# Reading the interface between a minibinder and a phage tail assembly protein

The starting design is a 93-residue minibinder that lays its fourth strand along its target, a phage tail assembly protein from Campylobacterales.

Starting design: PVLSVESAEFNPDTGKLKLTLRASISPKELKEYQKYYAFNIHIKFIDAKGRKIDSMWLQAKNLTKRRPVIEKQISPIKEADRIEVEVVDPSLN

Target: MARKAKVIKFEEPIIVGGKEIKEVSMRVPKGKDLKAVSHIVDTHERDMTMVSNLCDLNATMNDFDEMDGKELQQLKKELIVFLT

Modelled complex:
Amino acid sequence: MARKAKVIKFEEPIIVGGKEIKEVSMRVPKGKDLKAVSHIVDTHERDMTMVSNLCDLNATMNDFDEMDGKELQQLKKELIVFLT
Amino acid sequence: PVLSVESAEFNPDTGKLKLTLRASISPKELKEYQKYYAFNIHIKFIDAKGRKIDSMWLQAKNLTKRRPVIEKQISPIKEADRIEVEVVDPSLN
């Protein structure tokens, strides 16, 4: 079976683009998604950029910096699951 | 470059972003190119003192025109005075 996008439901809404978001759908990363961010040296910035791309968040780095750690970890965990 | 920035507009009070891009190849060639490559656009938000106060990446996808226009709602960034925009062409890596 092919891998499918993952819906991530937040216990507390995240704030991105000035809006409260209660859930996101993370696309399955493809090789071109990894290639598109491969030039970013800082691994945190690279991972957050990939999260933003795969979830269509249009997030700034400060949006992630201000995000509650629990919800941020939900996003990072799912990216890791897709890549391992 | 296959894709470059022609103009960029950002309203810091509303968070509305408008980018006009320019493809150096035909729309047909651009569609074929996108089967293999994803473009990322790097945006730096600069305050009146010339300091970078925020940044983001946008993925450009489903581009069908020679001058694609990307309009996005992002977070308001009231201290932003100007933006710096770069298209990263993954074919060059």

At one end of that strand, binder Ile53, Asp54 and Ser55 hydrogen-bond to the target stretch from Thr60 to Asn62. Binder Met56 rests on the adjoining target loop, while binder Trp57 and Gln59 reach toward the target's helices. The binder's first helix, neighboring strands and loops add contacts around this strand.

All structures here are predicted, and every binding outcome is computed from them rather than measured. Each mutant is built from, and compared with, the best design so far, called the incumbent. Changes are always in the binder, and target residues are identified as such.

## Mutant 1

Q: Is predicted binding improved by Met56Leu and Lys72Ile?

A: It appears not; it worsens, and the starting design remains the incumbent. Leu56 lies against target Asn58, Ala59 and Thr60, as methionine does. Ile72, in the fifth strand, likewise keeps lysine's contact with target Asn58. The contacts therefore do not explain the loss.

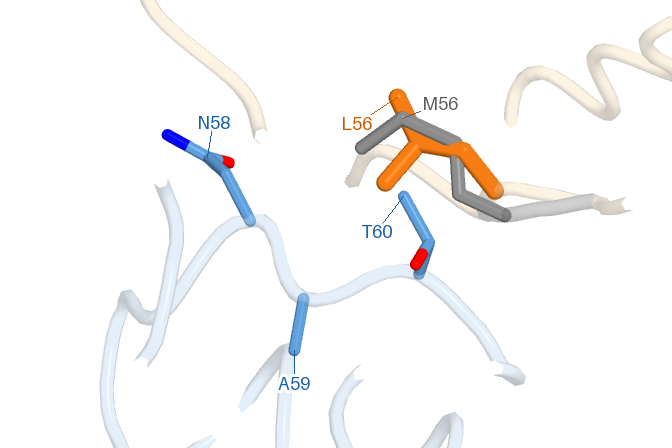
Met56Leu beside target Asn58, Ala59 and Thr60, with the old side chain gray, the new one orange and the target's residues blue. Throughout, dashed lines are the polar contacts of just the one model drawn; a bond that most other predictions lack is treated as absent in the text.

## Mutant 2

Q: Up, down or flat: where does predicted binding go after Ser55Pro and Asn93Asp?

A: Far down, and the mutant cannot be placed reliably on the target. In the incumbent, Ser55 pairs backbone to backbone with target Met61, and the terminal Asn93 hydrogen-bonds to target Ser38. Proline lacks a backbone amide hydrogen and tends to distort strands, so it is the likelier cause, though its effect is not isolated.

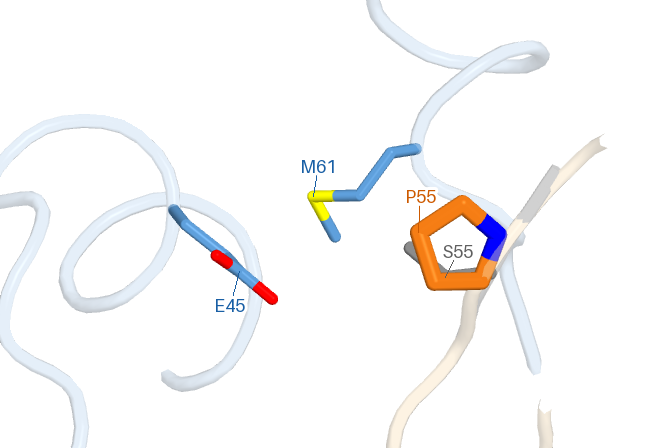
Ser55Pro with target Glu45 and Met61.

## Mutant 3

Q: Would Asn40Ala and Met56Gln tighten or loosen the modelled grip on the target?

A: Loosen it. In the third strand, Ala40 gives up a hydrogen bond to target Asn53 and touches target His39 instead. Gln56 adds hydrogen bonds to target Asn58 and Ala59, but elsewhere the bonds from Gln34 to target Lys32 and from Gln59 to target Asp33 disappear. New polar contacts must repay the cost of shedding water, and these may not offset the losses.

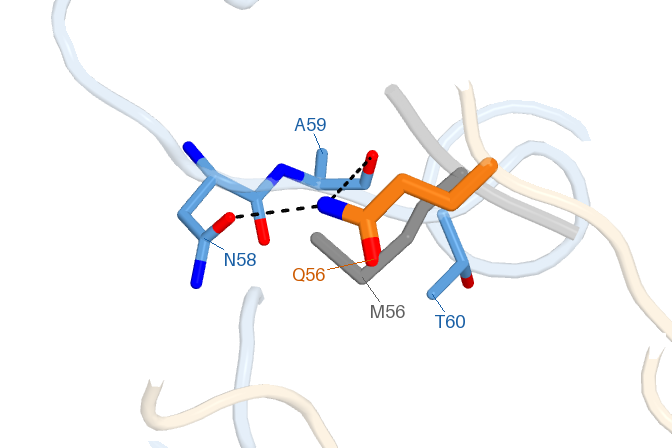
Met56Gln with target Asn58, Ala59 and Thr60.

## Mutant 4

Q: Is the mutant with Asp54Asn and Ile74Val expected to keep, gain or lose binding?

A: It is likely to keep it, and the incumbent stays. Asn54 still hydrogen-bonds to target Thr60 and the backbone of target Asn62, although the bonds to that residue's side chain and to the target Met61 backbone are gone. Loop position 74 only grazes the target either way. Asparagine is nearly the same shape as aspartate, so the result suggests that the negative charge is dispensable.

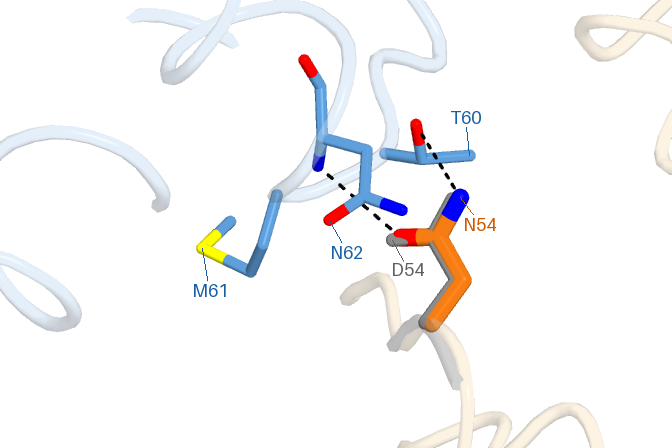
Asp54Asn with target Thr60, Met61 and Asn62.

## Mutant 5

Q: Would the design be predicted to bind better or worse after Gln59Lys and Gln73Arg?

A: Worse, apparently. Gln59 hydrogen-bonds to target Arg27 and Asp33. Lysine forms a salt bridge with that aspartate but also brings a positive charge near the arginine, which may cancel the benefit. In the fifth strand, Arg73 finds no stable partner where glutamine brushes the target, and the bond from Gln34 to target Lys32 is also lost.

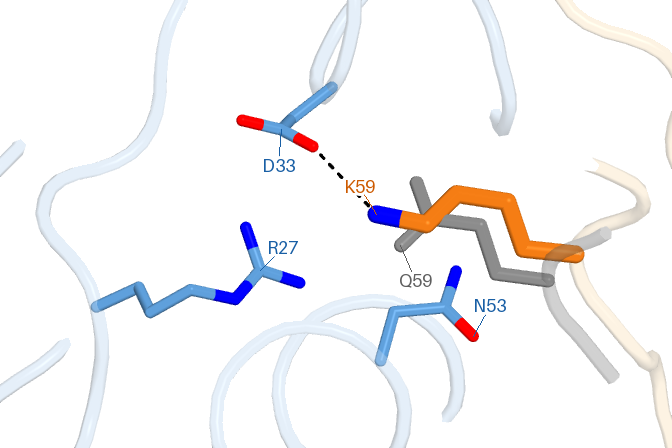
Gln59Lys with target Arg27, Asp33 and Asn53.

## Mutant 6

Q: Do Gln59Thr and Ile74Asn improve this binder?

A: It appears not; predicted binding worsens greatly. Thr59 hydrogen-bonds to target Asn53 in place of target Arg27 and Asp33, Asn74 stays at the fringe of the interface, and Met56 loses touch with target Ala59. Threonine may be too short to fill its site, or a polar residue at 74 may unsettle the binder's loop; this mutant cannot distinguish the two.

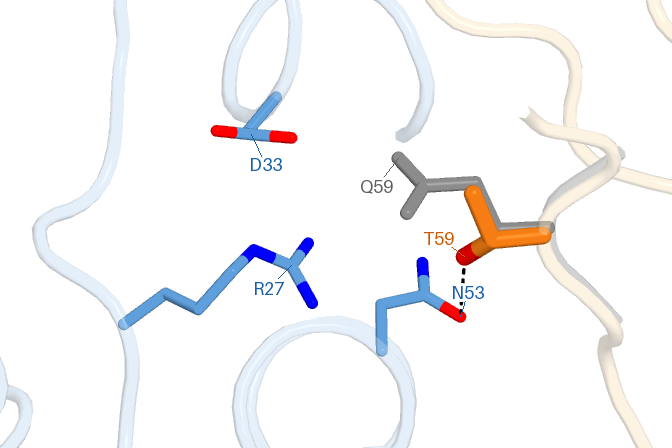
Gln59Thr with target Arg27, Asp33 and Asn53.

## Mutant 7

Q: After Asn40Gln and Asp54Gln, is computed binding up, down or flat?

A: Sharply down. Gln40 keeps the hydrogen bond to target Asn53 and adds contact with target Ala36 and Val37. Gln54 still bonds to target Thr60, but no longer to target Met61 or Asn62. The lost contacts point to position 54, where a longer side chain may overshoot its partners.

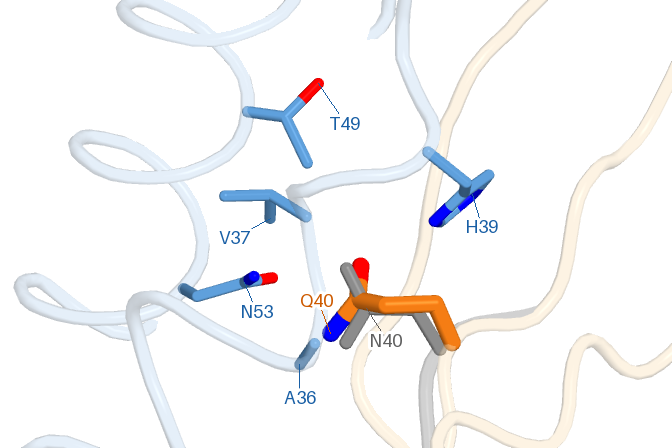
Asn40Gln with target Ala36, Val37, His39, Thr49 and Asn53.

## Mutant 8

Q: Would Gln34Arg and Ser75Asp tighten or loosen the predicted grip?

A: Loosen it considerably. In the first helix, position 34 keeps its backbone hydrogen bond to target Lys32. Loop residue Ser75 bonds to target Asp63 and the target Gly17 backbone, whereas Asp75 bonds to the target Gly18 backbone and sets its negative charge beside target Asp63. Asp54 also loses its bond to target Met61. Repulsion at position 75 is a plausible cause.

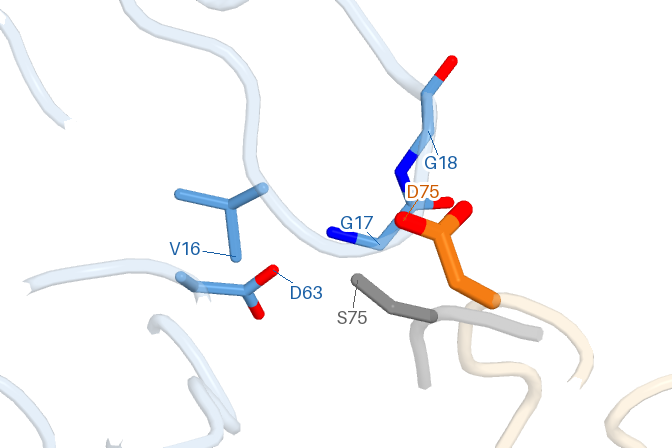
Ser75Asp with target Val16, Gly17, Gly18 and Asp63.

## Mutant 9

Q: Should we expect a design carrying Asp54Asn and Gln59Leu to keep, gain or lose binding?

A: It is predicted to keep it, without displacing the incumbent. Asn54 behaves as in mutant 4. Leu59 cannot hydrogen-bond to target Arg27 or Asp33 but still leans on target Asn53, and Asn40 gains contact with target Ala36. Nonpolar packing at 59 thus seems an adequate substitute for glutamine's polar contacts.

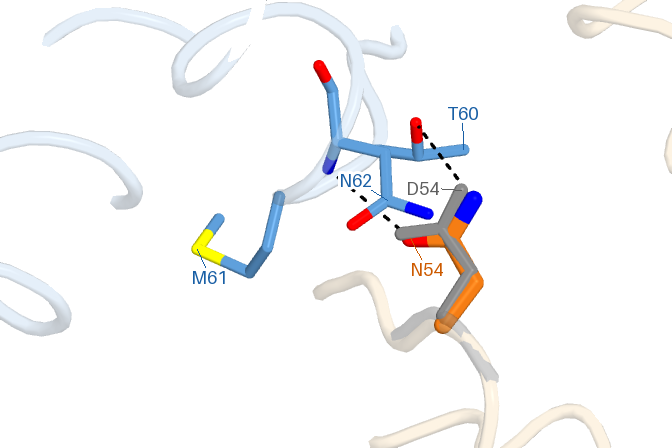
Asp54Asn beside target Thr60, Met61 and Asn62.

## Mutant 10

Q: Is binding expected to be better or worse after Asp54Asn and Met56Glu?

A: Much worse, with no trustworthy arrangement of the complex to inspect. Because Asp54Asn is tolerated in mutants 4 and 9, suspicion falls on Glu56. Methionine covers target Asn58, Ala59 and Thr60, and burying a charge against that uncharged loop is probably costly.

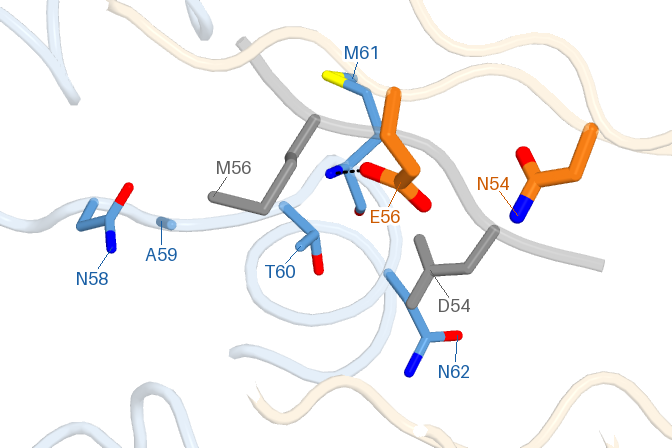
Met56Glu and Asp54Asn with the target stretch from Asn58 to Asn62.

## Mutant 11

Q: Is predicted binding improved by Tyr37Asn and His42Pro?

A: It appears so, and this mutant becomes the incumbent. Loop residue Tyr37 only skims target Lys32 and Lys35, whereas the smaller Asn37 hydrogen-bonds to the latter. In the third strand, His42 has a faint contact with target Glu45, and Pro42 has none that persists.

The new bond may explain the gain, but proline could also contribute by reshaping the strand. The gain comes despite lost contacts between Leu58 and target Asn58, Gln59 and target Asp33, and Val88 and target His39.

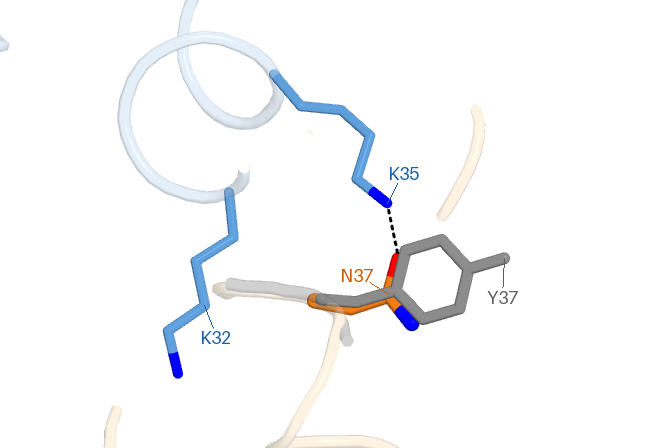
Tyr37Asn with target Lys32 and Lys35.

## Mutant 12

Q: Up, down or flat: what do Lys61Glu and Lys72Glu do to predicted binding?

A: Flat, so neither change is carried forward. Loop residue Lys61 forms a salt bridge with target Asp56 but sits near the positive target Arg27. Glutamate removes both interactions and meets a like charge in target Asp56. New hydrogen bonds from Glu72 to target Asn58 and from Gln59 to target Arg27 may compensate.

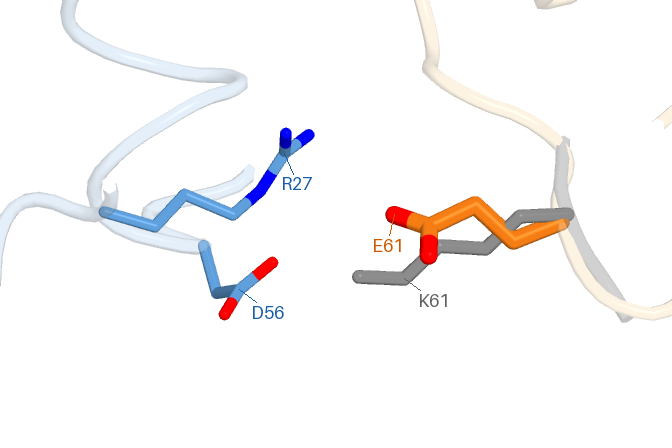
Lys61Glu with target Arg27 and Asp56.

## Mutant 13

Q: Would the modelled grip tighten or loosen with Asp54His and Leu58Tyr?

A: It would loosen greatly. His54 touches target Asn62 but makes none of aspartate's hydrogen bonds, and the backbone bond from Ile53 to target Asn62 goes too. Further along the strand, Tyr58 makes fuller contact with target Asn58 than leucine does. The histidine ring probably disrupts a close polar fit, which contacts gained elsewhere do not replace.

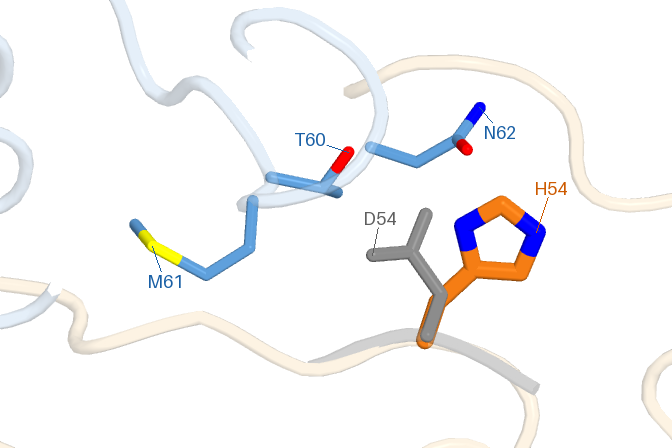
Asp54His with target Thr60, Met61 and Asn62.

## Mutant 14

Q: Is the mutant with Trp57Gly and Gln59Phe expected to keep, gain or lose binding?

A: It is likely to gain binding, and it becomes the new incumbent. Trp57 lies against target His39, Ile40, Glu45 and Thr49 and hydrogen-bonds to the glutamate; glycine gives up nearly all of this. Gln59, by now resting only on target Asn53, gives way to a ring that covers target Thr49 as well.

Nearby, Ala38 and Asn40 settle against target Lys32 and Ala36, respectively, and Lys61 replaces Asn40 as a hydrogen-bond partner of target Asn53. Removing tryptophan may make room for phenylalanine and let the binder reseat, but neither change is tested alone.

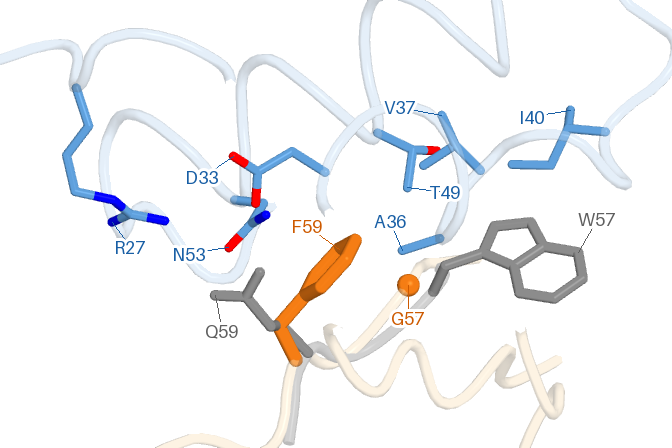
Trp57Gly and Gln59Phe with target residues including Ala36, Val37, Ile40, Thr49 and Asn53.

## Mutant 15

Q: Would the design bind better or worse after Tyr36Ala and Ala38Thr?

A: Neither; predicted binding is similar, and the incumbent stands. Loop position 36 bonds to target Lys35 through its backbone, which alanine does too. Thr38 keeps the contact with target Lys32, reaches target Ala36 and hydrogen-bonds to target Asp33. These additions either count for little or are offset by the loss of tyrosine.

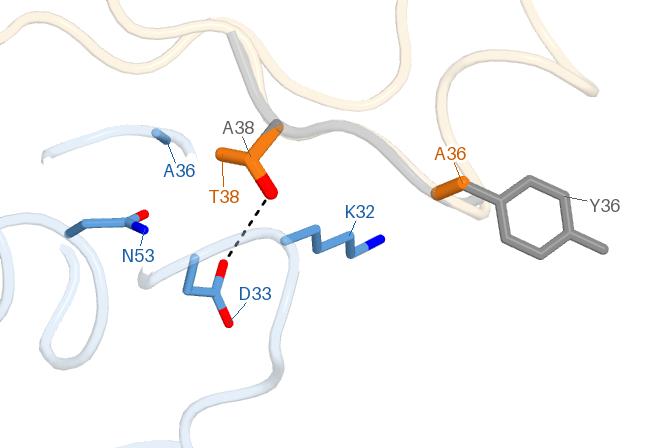
Ala38Thr and Tyr36Ala with target Lys32, Asp33, Ala36 and Asn53.

## Mutant 16

Q: Is this binder improved by Asp54Glu and Ile74Val?

A: It appears not; predicted binding falls steeply. Val74 remains peripheral and is tolerated in mutant 4, albeit on an earlier incumbent, so Glu54 is the likelier cause. It keeps aspartate's charge and makes the same contacts as the tolerated asparagine, yet Ile53 loses its backbone bond to target Asn62. The extra length may push this end of the strand away.

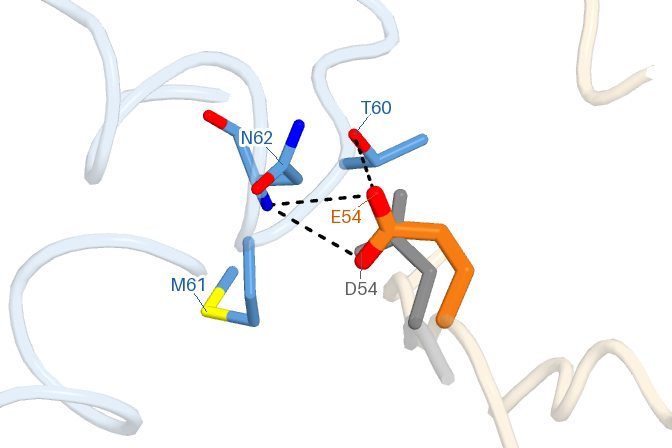
Asp54Glu with target Thr60, Met61 and Asn62.

## What this target wants from a binder

The best design overall is mutant 14, which carries Tyr37Asn, His42Pro, Trp57Gly and Gln59Phe. It is predicted to bind far better than the starting design, and its interface is modelled with confidence.

Final design: PVLSVESAEFNPDTGKLKLTLRASISPKELKEYQKYNAFNIPIKFIDAKGRKIDSMGLFAKNLTKRRPVIEKQISPIKEADRIEVEVVDPSLN

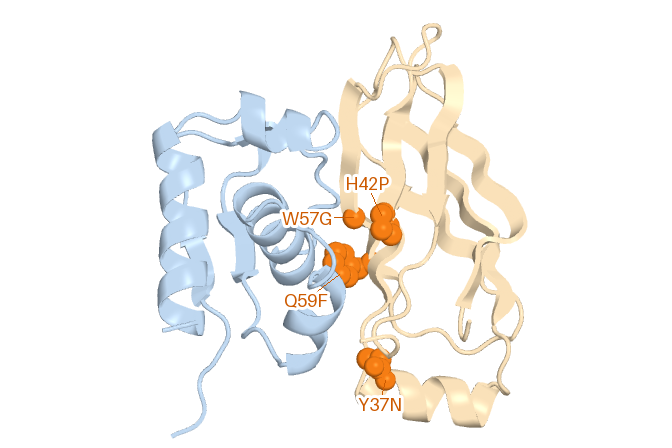
The whole final complex, with the target pale blue, the binder pale orange and the side chains that differ from the start shown as orange spheres.

The predictions favor a fourth strand anchored to target Thr60, Met61 and Asn62 by the backbones of Ile53 and Ser55 and by a short polar side chain at 54, either aspartate or asparagine. They favor methionine at 56, against the target loop, and a small hydrogen-bond donor such as serine at 75, beside target Asp63.

Toward the target's helices, they favor phenylalanine at 59 over target Thr49 and Asn53, together with glycine at 57. They also favor asparagine at 37 bonding to target Lys35, together with proline at 42.

The choices to avoid, all inferred from paired changes, are longer or bulkier residues at 54, proline at 55, leucine, glutamine or especially glutamate at 56, lysine or threonine at 59, and a negative charge at 75. In these predictions, side chains that fit their sites seem to matter more than added contacts.